# Reading an interface one change at a time: a minibinder on an AAA family ATPase

The target is an AAA family ATPase from Alphaproteobacteria, possibly a single domain of it. Proteins of this family use ATP to drive their work. The structures and binding outcomes below all come from a computer model's predictions, not from laboratory measurement, and whether any of these designs really binds is unknown.

Target sequence: MKDRRAHIIVISGPTGVGKTTLAQELVKRLGALHVSTSSLISSIRPALSPGRAFLQLAGNSLDEETNFRWIADEVSTLEREFPDHSLVVDAVRKPEQVLVLRAQTTLNLTHVHLGAGYDHLVHRHSLRSRDIDAGQDYSVLAKDVSESYQSELAGISDLMLDAENASPSQLGEKVVSFLDVAVTDIA

Starting minibinder, 67 residues: RRRRRRDDDRPFYRYIRRLLSGLFRSAIRGYIELRRRGGSDDDIRELVANVLETLAELIQMLRAYFQ

Predicted complex (target, then binder):
Amino acid sequence: MKDRRAHIIVISGPTGVGKTTLAQELVKRLGALHVSTSSLISSIRPALSPGRAFLQLAGNSLDEETNFRWIADEVSTLEREFPDHSLVVDAVRKPEQVLVLRAQTTLNLTHVHLGAGYDHLVHRHSLRSRDIDAGQDYSVLAKDVSESYQSELAGISDLMLDAENASPSQLGEKVVSFLDVAVTDIA
Amino acid sequence: RRRRRRDDDRPFYRYIRRLLSGLFRSAIRGYIELRRRGGSDDDIRELVANVLETLAELIQMLRAYFQ
Repeated sequence: MKDRRAHIIVISGPTGVGKTTLAQELVKRLGALHVSTSSLISSIRPALSPGRAFLQLAGNSLDEETNFRWIADEVSTLEREFPDHSLVVDAVRKPEQVLVLRAQTTLNLTHVHLGAGYDHLVHRHSLRSRDIDAGQDYSVLAKDVSESYQSELAGISDLMLDAENASPSQLGEKVVSFLDVAVTDIA
Repeated sequence: RRRRRRDDDRPFYRYIRRLLSGLFRSAIRGYIELRRRGGSDDDIRELVANVLETLAELIQMLRAYFQ
């Protein structure tokens, strides 16, 4: 019997939480292919300006043009070309991207949501913006934009992990342990 | 057994080539834009750091693939 069946692992979480670090840990542990959505965007839409704002705009445009399929289309191609390799998708930003991935791919898929303490993000932002007493601060904006997607992504995930209370190695172990239990249940 | 995957690595090389091509095209266009707009040395350092990080990620995927 093969040691492990190929798996699709899909990562979500807020900016700066350590998604790519976790993805790299899983690539190493599983011999997986890294499917970086920022690299995929660069392949489809070469950047005119380096930066997160361009990637967000390009990703939104691709969502509209492909009805959220652009990540799943790439993953489907890779799972056909690499049927014996796990794929680590780093990262999804919207629940619809996960739903399309689940509907369109054939390998077992595990959605991991990597969270961070909300107070930690607010504290870091406040230090940068301390001289601004305007009526708009990071905590209000974060709740309107980030909490909407992050709360829903967490709610539909298979595994919720906390980046603040575990090392990248520990997070990787938790994901692999989860995969081992899921394989046993399927038997 | 010396070959478990039926020994066609050409799809993997094609995937790596596509990722490298996207990375370098994006970096070159980003550099040109920063020069055009009068971007700071810090902006250029950030661009270079991002390229190096992406290359490191690709190297790790290569090592994992051929283990």

The starting design lays two helices against the target. In helix 1, the binder's P11 and F12 rest on the target's F82, R14 and R18 form salt bridges with the target's E81 and E74, and Y15 hydrogen-bonds to the backbone of H34. Further along, R29, E33 and L34 meet the loop holding P46, L48 and P50. In helix 2, L47 also touches P50, E57 lies against T20, Q24 and H34, M61 covers L33 and H34, and Y65 reaches F82 and H85. This design is the first baseline; each step is compared with the best design so far.

## Step 1: R4->E + Y15->K + M61->R

On helix 1, the binder's R4 has no steady contact, while Y15 hydrogen-bonds to the backbone of the target's H34 and rests on L78. On helix 2, M61 covers L33 and H34. Real talk: are these three changes together bad news for binding?

Yes, predicted binding suffers badly, and the baseline stays. The model finds no placement it trusts, so there are no new contacts to read. A likely factor is that two residues lying on nonpolar surface become charged, though the three changes can't be separated.

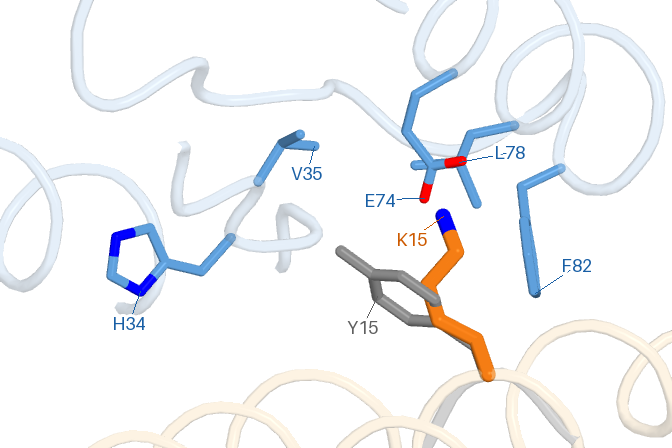
Close-up of Y15->K laid onto the earlier design's pose, with the old side chain in gray, the new one in orange and target residues H34, V35, E74, L78 and F82 in blue. In every panel, a dashed line is a polar contact in that particular model; the description keeps to bonds found in a majority of the models.

## Step 2: E33->L + Y65->F

The binder's E33, on helix 1, touches the target's L48 and S49. Y65, near the end of helix 2, touches F82 and H85. Is this pair predicted to improve on the baseline?

No, it is a predicted step backward, and the baseline stays. The binder shifts: L33 keeps L48 but not S49, and F65 turns to the target's L33. L23 and L34 gain contacts with S42 and L48, while E57 loses H34 and M61 loses L33. Perhaps the new greasy contacts don't repay those losses; which change is responsible remains open.

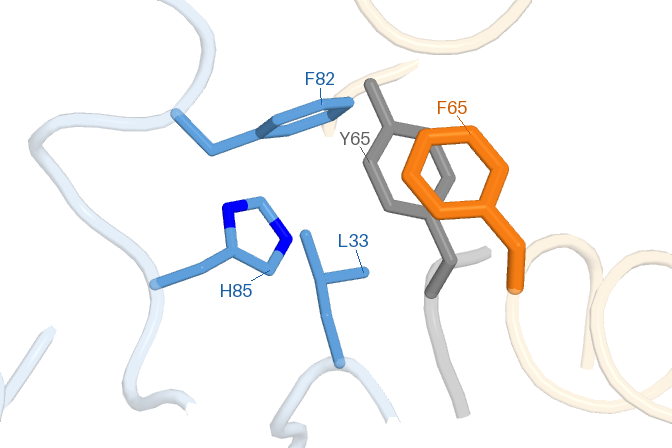
Close-up of Y65->F with target residues L33, F82 and H85.

## Step 3: L34->V + L47->F

The binder's L34 on helix 1 and L47 on helix 2 both rest on the target's P50. Is binding worse or better with the two swapped together?

Much worse, by prediction, so the baseline stays. The pose shifts, V34 only grazes L48, and F47 moves to A47. New hydrogen bonds appear from S26 to the backbone of S42 and from E57 to S39, but M61 loses L33 and A64 loses V27. The changed side-chain sizes probably disturb the fit around P50, with the blame shared between them.

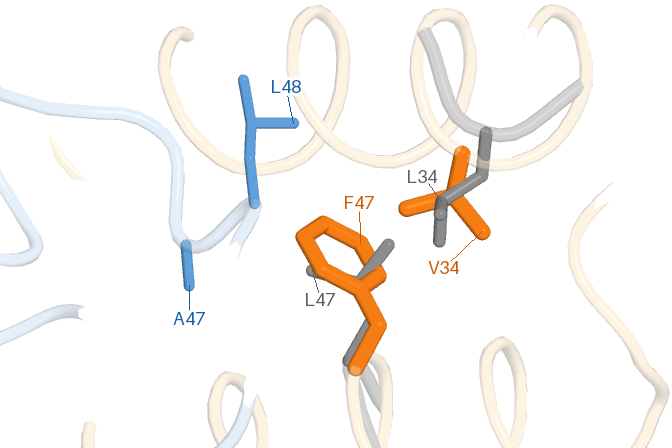
Close-up of L34->V and L47->F, the old binder laid onto the new pose, with target residues A47 and L48.

## Step 4: R5->N + R18->Y

Near the start of the binder, R5 grazes the target's D84. Farther along helix 1, R18 forms a salt bridge with E74. Are these changes bad news for binding?

Yes, the predicted loss is large, and the baseline stays. Neither new residue can be placed with confidence. Both changes remove positive charge facing acidic target residues, which may be the cause, but the pair doesn't show which loss matters more.

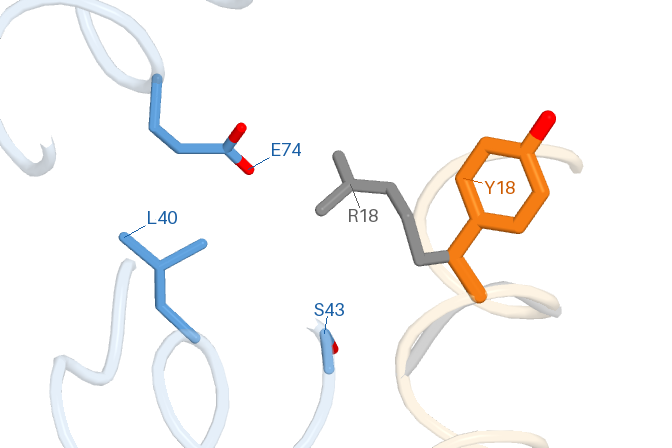
Close-up of R18->Y laid onto the earlier design's pose, with target residues L40, S43 and E74.

## Step 5: R5->N + R18->G + E57->Q

The same two arginines change again, R18 now to glycine. In helix 2, the binder's E57, which lies against the target's T20, Q24 and H34, becomes glutamine. Does the model expect this trio to beat the baseline?

No, it expects weaker binding, and the baseline stays. N5 has no steady contact, G18 only grazes S43, and Q57 keeps T20 and H34 but lets go of Q24. Losing the salt bridge to E74 is a plausible cost, though E57->Q may contribute too.

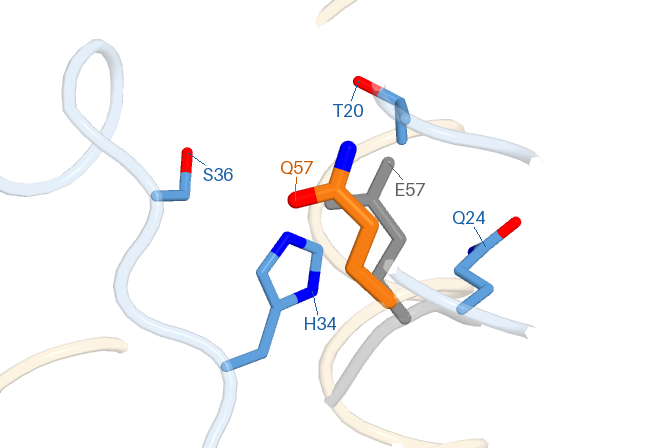
Close-up of E57->Q with target residues T20, Q24, H34 and S36.

## Step 6: R14->Y + R18->M + Y65->M

On helix 1, the binder's R14 and R18 pair with the target's E81 and E74. On helix 2, Y65 touches F82 and H85. Is binding worse or better once all three are replaced?

Far worse, in the model's view, and the baseline stays. No trustworthy placement emerges. Two salt bridges lose their positive partners at once, a likely reason, but the swap at Y65 can't be cleared of blame.

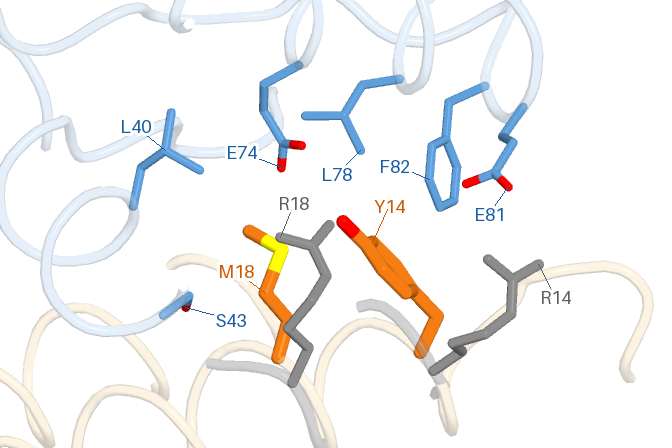
Close-up of R14->Y and R18->M laid onto the earlier design's pose, with target residues L40, S43, E74, L78, E81 and F82.

## Step 7: E57->L

This single change isolates the binder's E57, in helix 2 against the target's T20, Q24 and H34. Is leucine here bad news for binding?

Yes, and the predicted drop is large; the baseline stays. L57 still touches Q24 and H34 but loses T20, and E33 loses S49. Leucine is similar in size to glutamate but can't hydrogen-bond through its side chain, which probably suits these polar neighbors poorly.

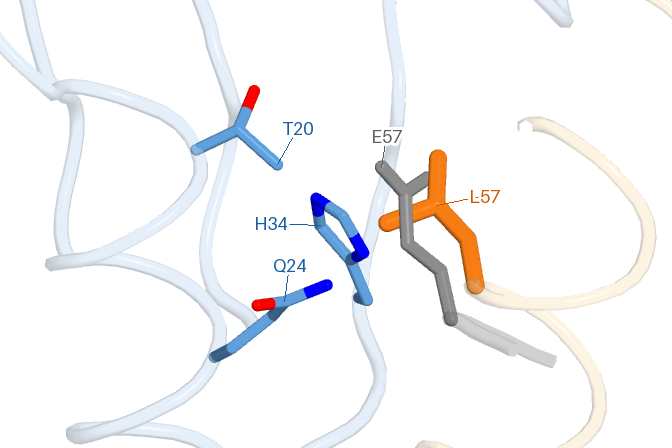
Close-up of E57->L with target residues T20, Q24 and H34.

## Step 8: E46->A

The binder's E46, early in helix 2, makes no steady contact with the target. Is the alanine variant predicted to be an improvement on the baseline?

Yes, an improvement, and it becomes the new baseline. A46 now rests on the target's P50. The pose shifts as well: L23 meets S42, L34 meets L48, and S26 hydrogen-bonds to the backbone of S43, while R14 loses its salt bridge with E81 and L47 leaves P50. A small nonpolar side chain likely suits proline better than a charged one.

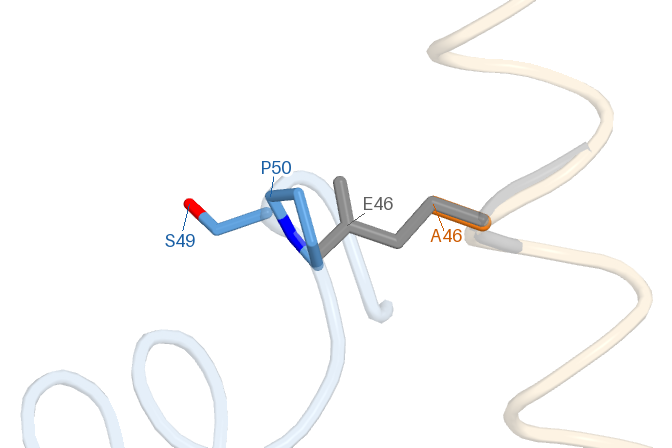
Close-up of E46->A, the old binder laid onto the new pose, with target residues S49 and P50.

## Step 9: S26->Q

In the new baseline, the binder's S26, midway along helix 1, hydrogen-bonds to the backbone of the target's S43. Is binding worse or better with glutamine there?

Much worse, the model predicts, so the baseline stays. Q26 rests on S42, and the pose moves. E57, Q60 and M61 gain T20, Q24 and L33, but L23, L34 and L47 lose S42, L48 and A47. The longer side chain may not fit here without pushing its neighbors away.

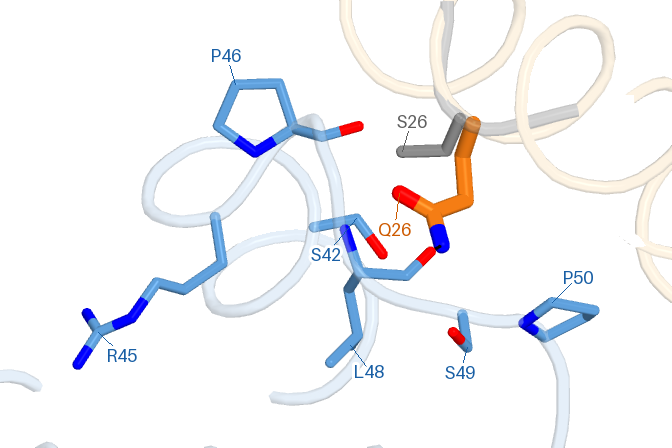
Close-up of S26->Q, the old binder laid onto the new pose, with target residues S42, R45, P46, L48, S49 and P50.

## Step 10: Y65->F

Since the pose shifted, the binder's Y65, near the end of helix 2, has no steady contact with the target. Is phenylalanine bad news for binding here?

No, it's neutral news: predicted binding is about the same, and the baseline stays. F65 rests on the target's L33, a sensible nonpolar match, but E57 now sits close to D90, which carries the same charge. One may offset the other.

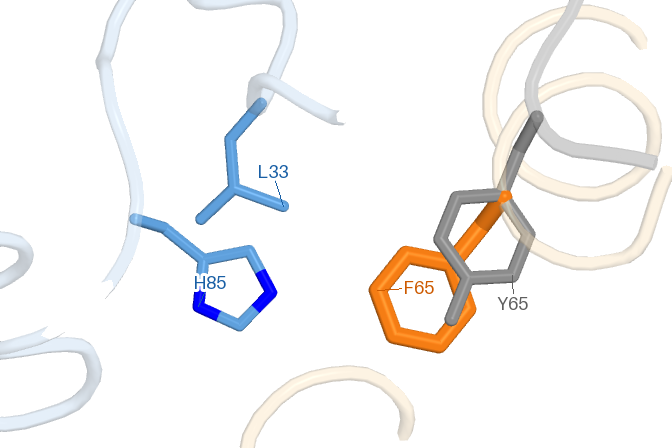
Close-up of Y65->F with target residues L33 and H85.

## Step 11: S26->Q + G30->A + Y65->F

Two changes return beside a new one. The binder's S26 hydrogen-bonds to the backbone of the target's S43, G30, one turn along helix 1, grazes P46 and L48, and Y65 has no steady contact. Is the trio predicted to improve on the baseline?

Yes, it is, and it becomes the new baseline. Q26 now lies along S43, I44, R45 and P46, A30 rests on P46, and F65 meets L33. L47 loses A47, and E57 again nears D90. Since S26->Q alone does badly and Y65->F alone is neutral, G30->A may help glutamine fit, but it is never tested by itself.

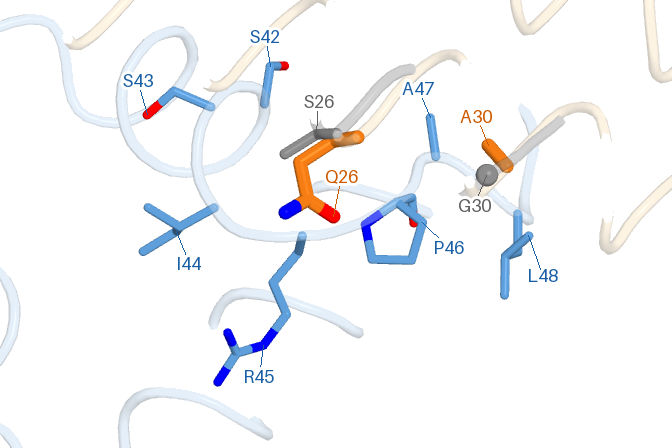
Close-up of S26->Q and G30->A with target residues S42, S43, I44, R45, P46, A47 and L48.

## Step 12: P11->K + F12->Y

Near the start of helix 1, the binder's P11 rests on the target's F82, and F12 on L33 and F82. Is binding worse or better with both replaced?

Better, by prediction, and this pair is carried forward as the new baseline. K11 hydrogen-bonds to the backbone of E81 and touches E81 and F82; Y12 keeps both of its old partners. Y15 loses its hydrogen bond to H34. Positive lysine beside acidic E81 is a likely benefit, though the pair isn't separated.

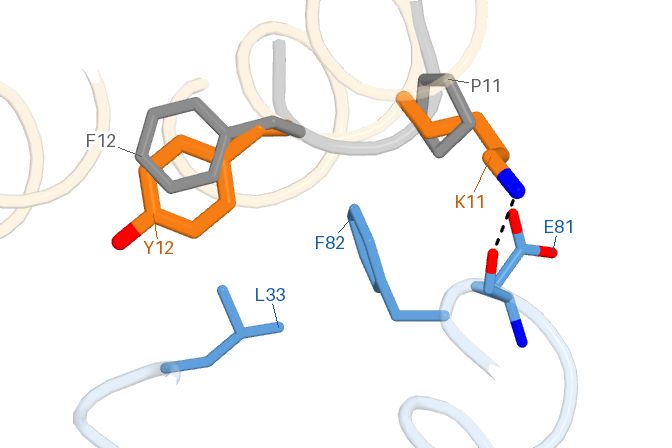
Close-up of P11->K and F12->Y with target residues L33, E81 and F82.

## Step 13: R29->Y

The binder's R29, in the later part of helix 1, only grazes the target's P46. Is tyrosine bad news for binding?

No, nor good news: predicted binding is roughly equal, and the baseline stays. Y29 makes no steady contact. With so little touching the target before or after, this position probably matters little.

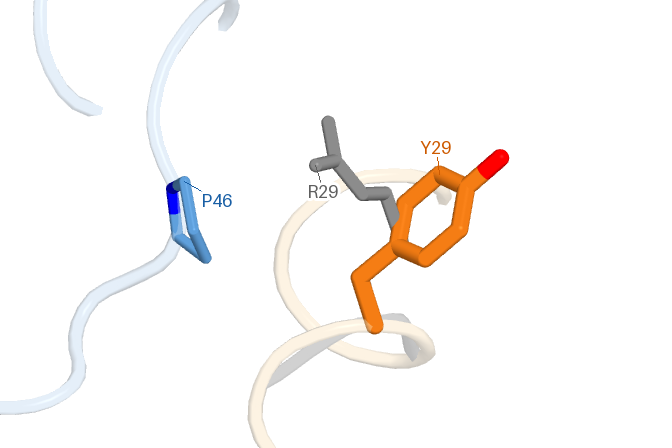
Close-up of R29->Y with target residue P46.

## Step 14: A30->L

The binder's A30, on helix 1, rests on the target's P46 and A47. Is the larger leucine predicted to improve on the baseline?

No, it is a predicted step backward, and the baseline stays. L30 touches A47 and L48 but gives up P46. Y15 gains a hydrogen bond to E74, while Q26 loses S43, and E33 and L34 both lose L48. The extra bulk probably crowds out neighboring contacts.

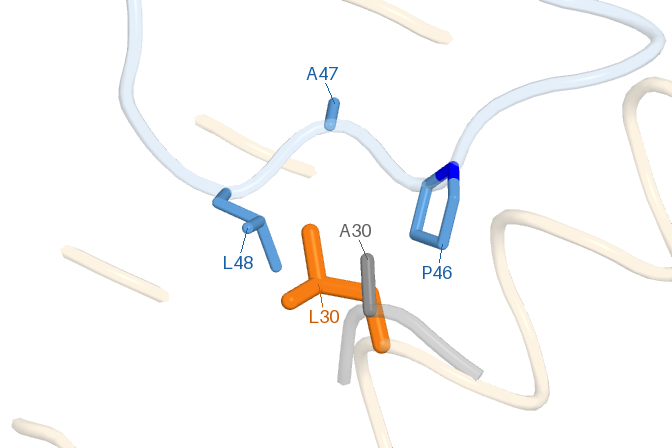
Close-up of A30->L with target residues P46, A47 and L48.

## Step 15: R4->K + R10->A + E57->D

The binder's R4 now holds a salt bridge with the target's D84, and R10 has no steady contact. In helix 2, E57 hydrogen-bonds to S36, S38 and S39, with D90 close by. Is binding worse or better with all three changed?

Neither: the model predicts little difference, and the baseline stays. K4 keeps the salt bridge, A10 still touches nothing steadily, and D57 only grazes the three serines. Y15 gains a hydrogen bond to E74. Keeping the charge at both contact positions may explain the small effect, though opposing effects could also cancel.

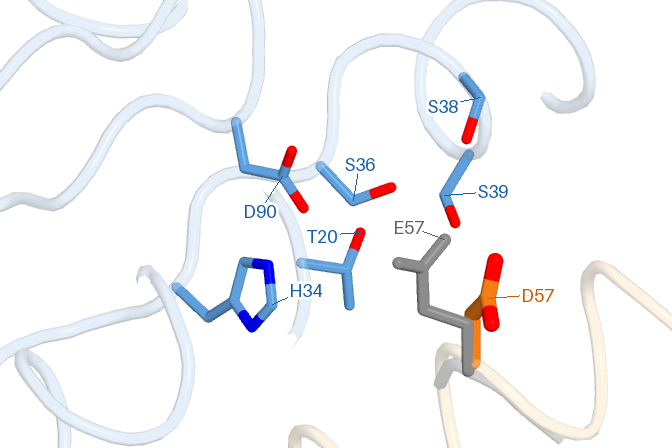
Close-up of E57->D with target residues T20, H34, S36, S38, S39 and D90.

## Step 16: A30->Y

The binder's A30 changes again, from its place on the target's P46 and A47 to a large aromatic residue. Is that bad news for binding?

Yes, predicted binding suffers, and the baseline stays. Y30 touches A47 and L48 but not P46. Elsewhere, L34 loses L48, A46 loses P50, and N50 loses its hydrogen bond to S42. Size again looks like the problem.

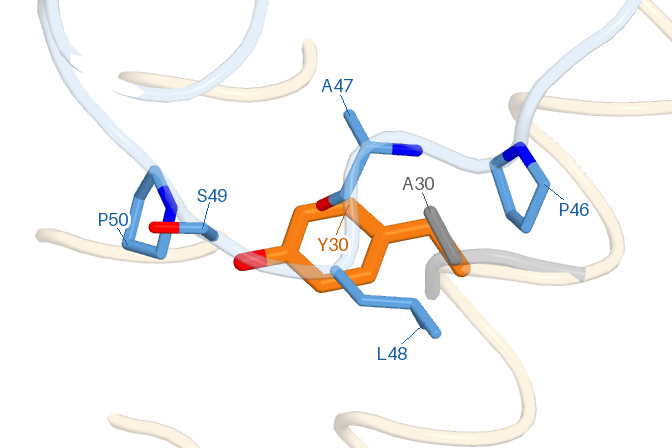
Close-up of A30->Y with target residues P46, A47, L48, S49 and P50.

## The best design and what this target wants

The best design is the baseline set in step 12, predicted to bind far better than the start. It carries P11->K, F12->Y, S26->Q, G30->A, E46->A and Y65->F.

Final sequence: RRRRRRDDDRKYYRYIRRLLSGLFRQAIRAYIELRRRGGSDDDIRALVANVLETLAELIQMLRAFFQ

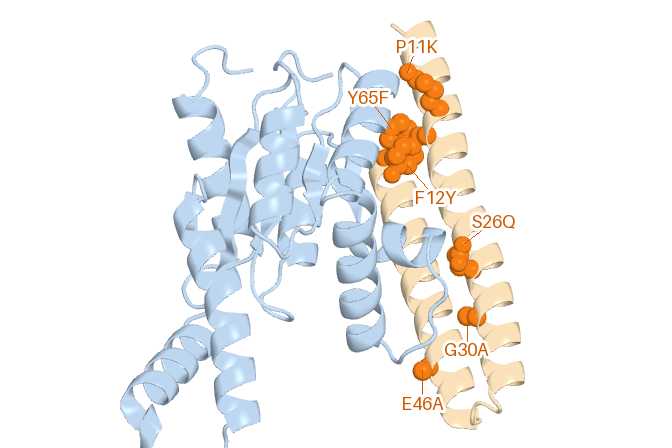
The whole final complex, with the target in pale blue, the binder in pale orange and the side chains that differ from the start as orange spheres.

The predictions favor positive charge where helix 1 faces the target's acidic residues: K11 by E81, R18 by E74, and R4 or lysine by D84. Every group that replaces R18 does worse, though it never changes alone.

Beside these, the target's L33 and F82 favor aromatic residues at binder position 12, and phenylalanine at 65 is acceptable. Around P46, A47, L48 and P50, the site favors close, modest packing: alanine at 30 and 46, leucine at 34. Avoid leucine or tyrosine at 30, and treat glutamine at 26 as dependent on its surroundings, since it fails alone but appears in a successful group.

In helix 2, position 57 faces polar residues and favors an acid. Leucine there is costly, glutamine appears only in a weaker group, and aspartate in a neutral one. Keep M61 over H34; its one replacement, by arginine, comes in a failed group. Position 29 seems free to vary.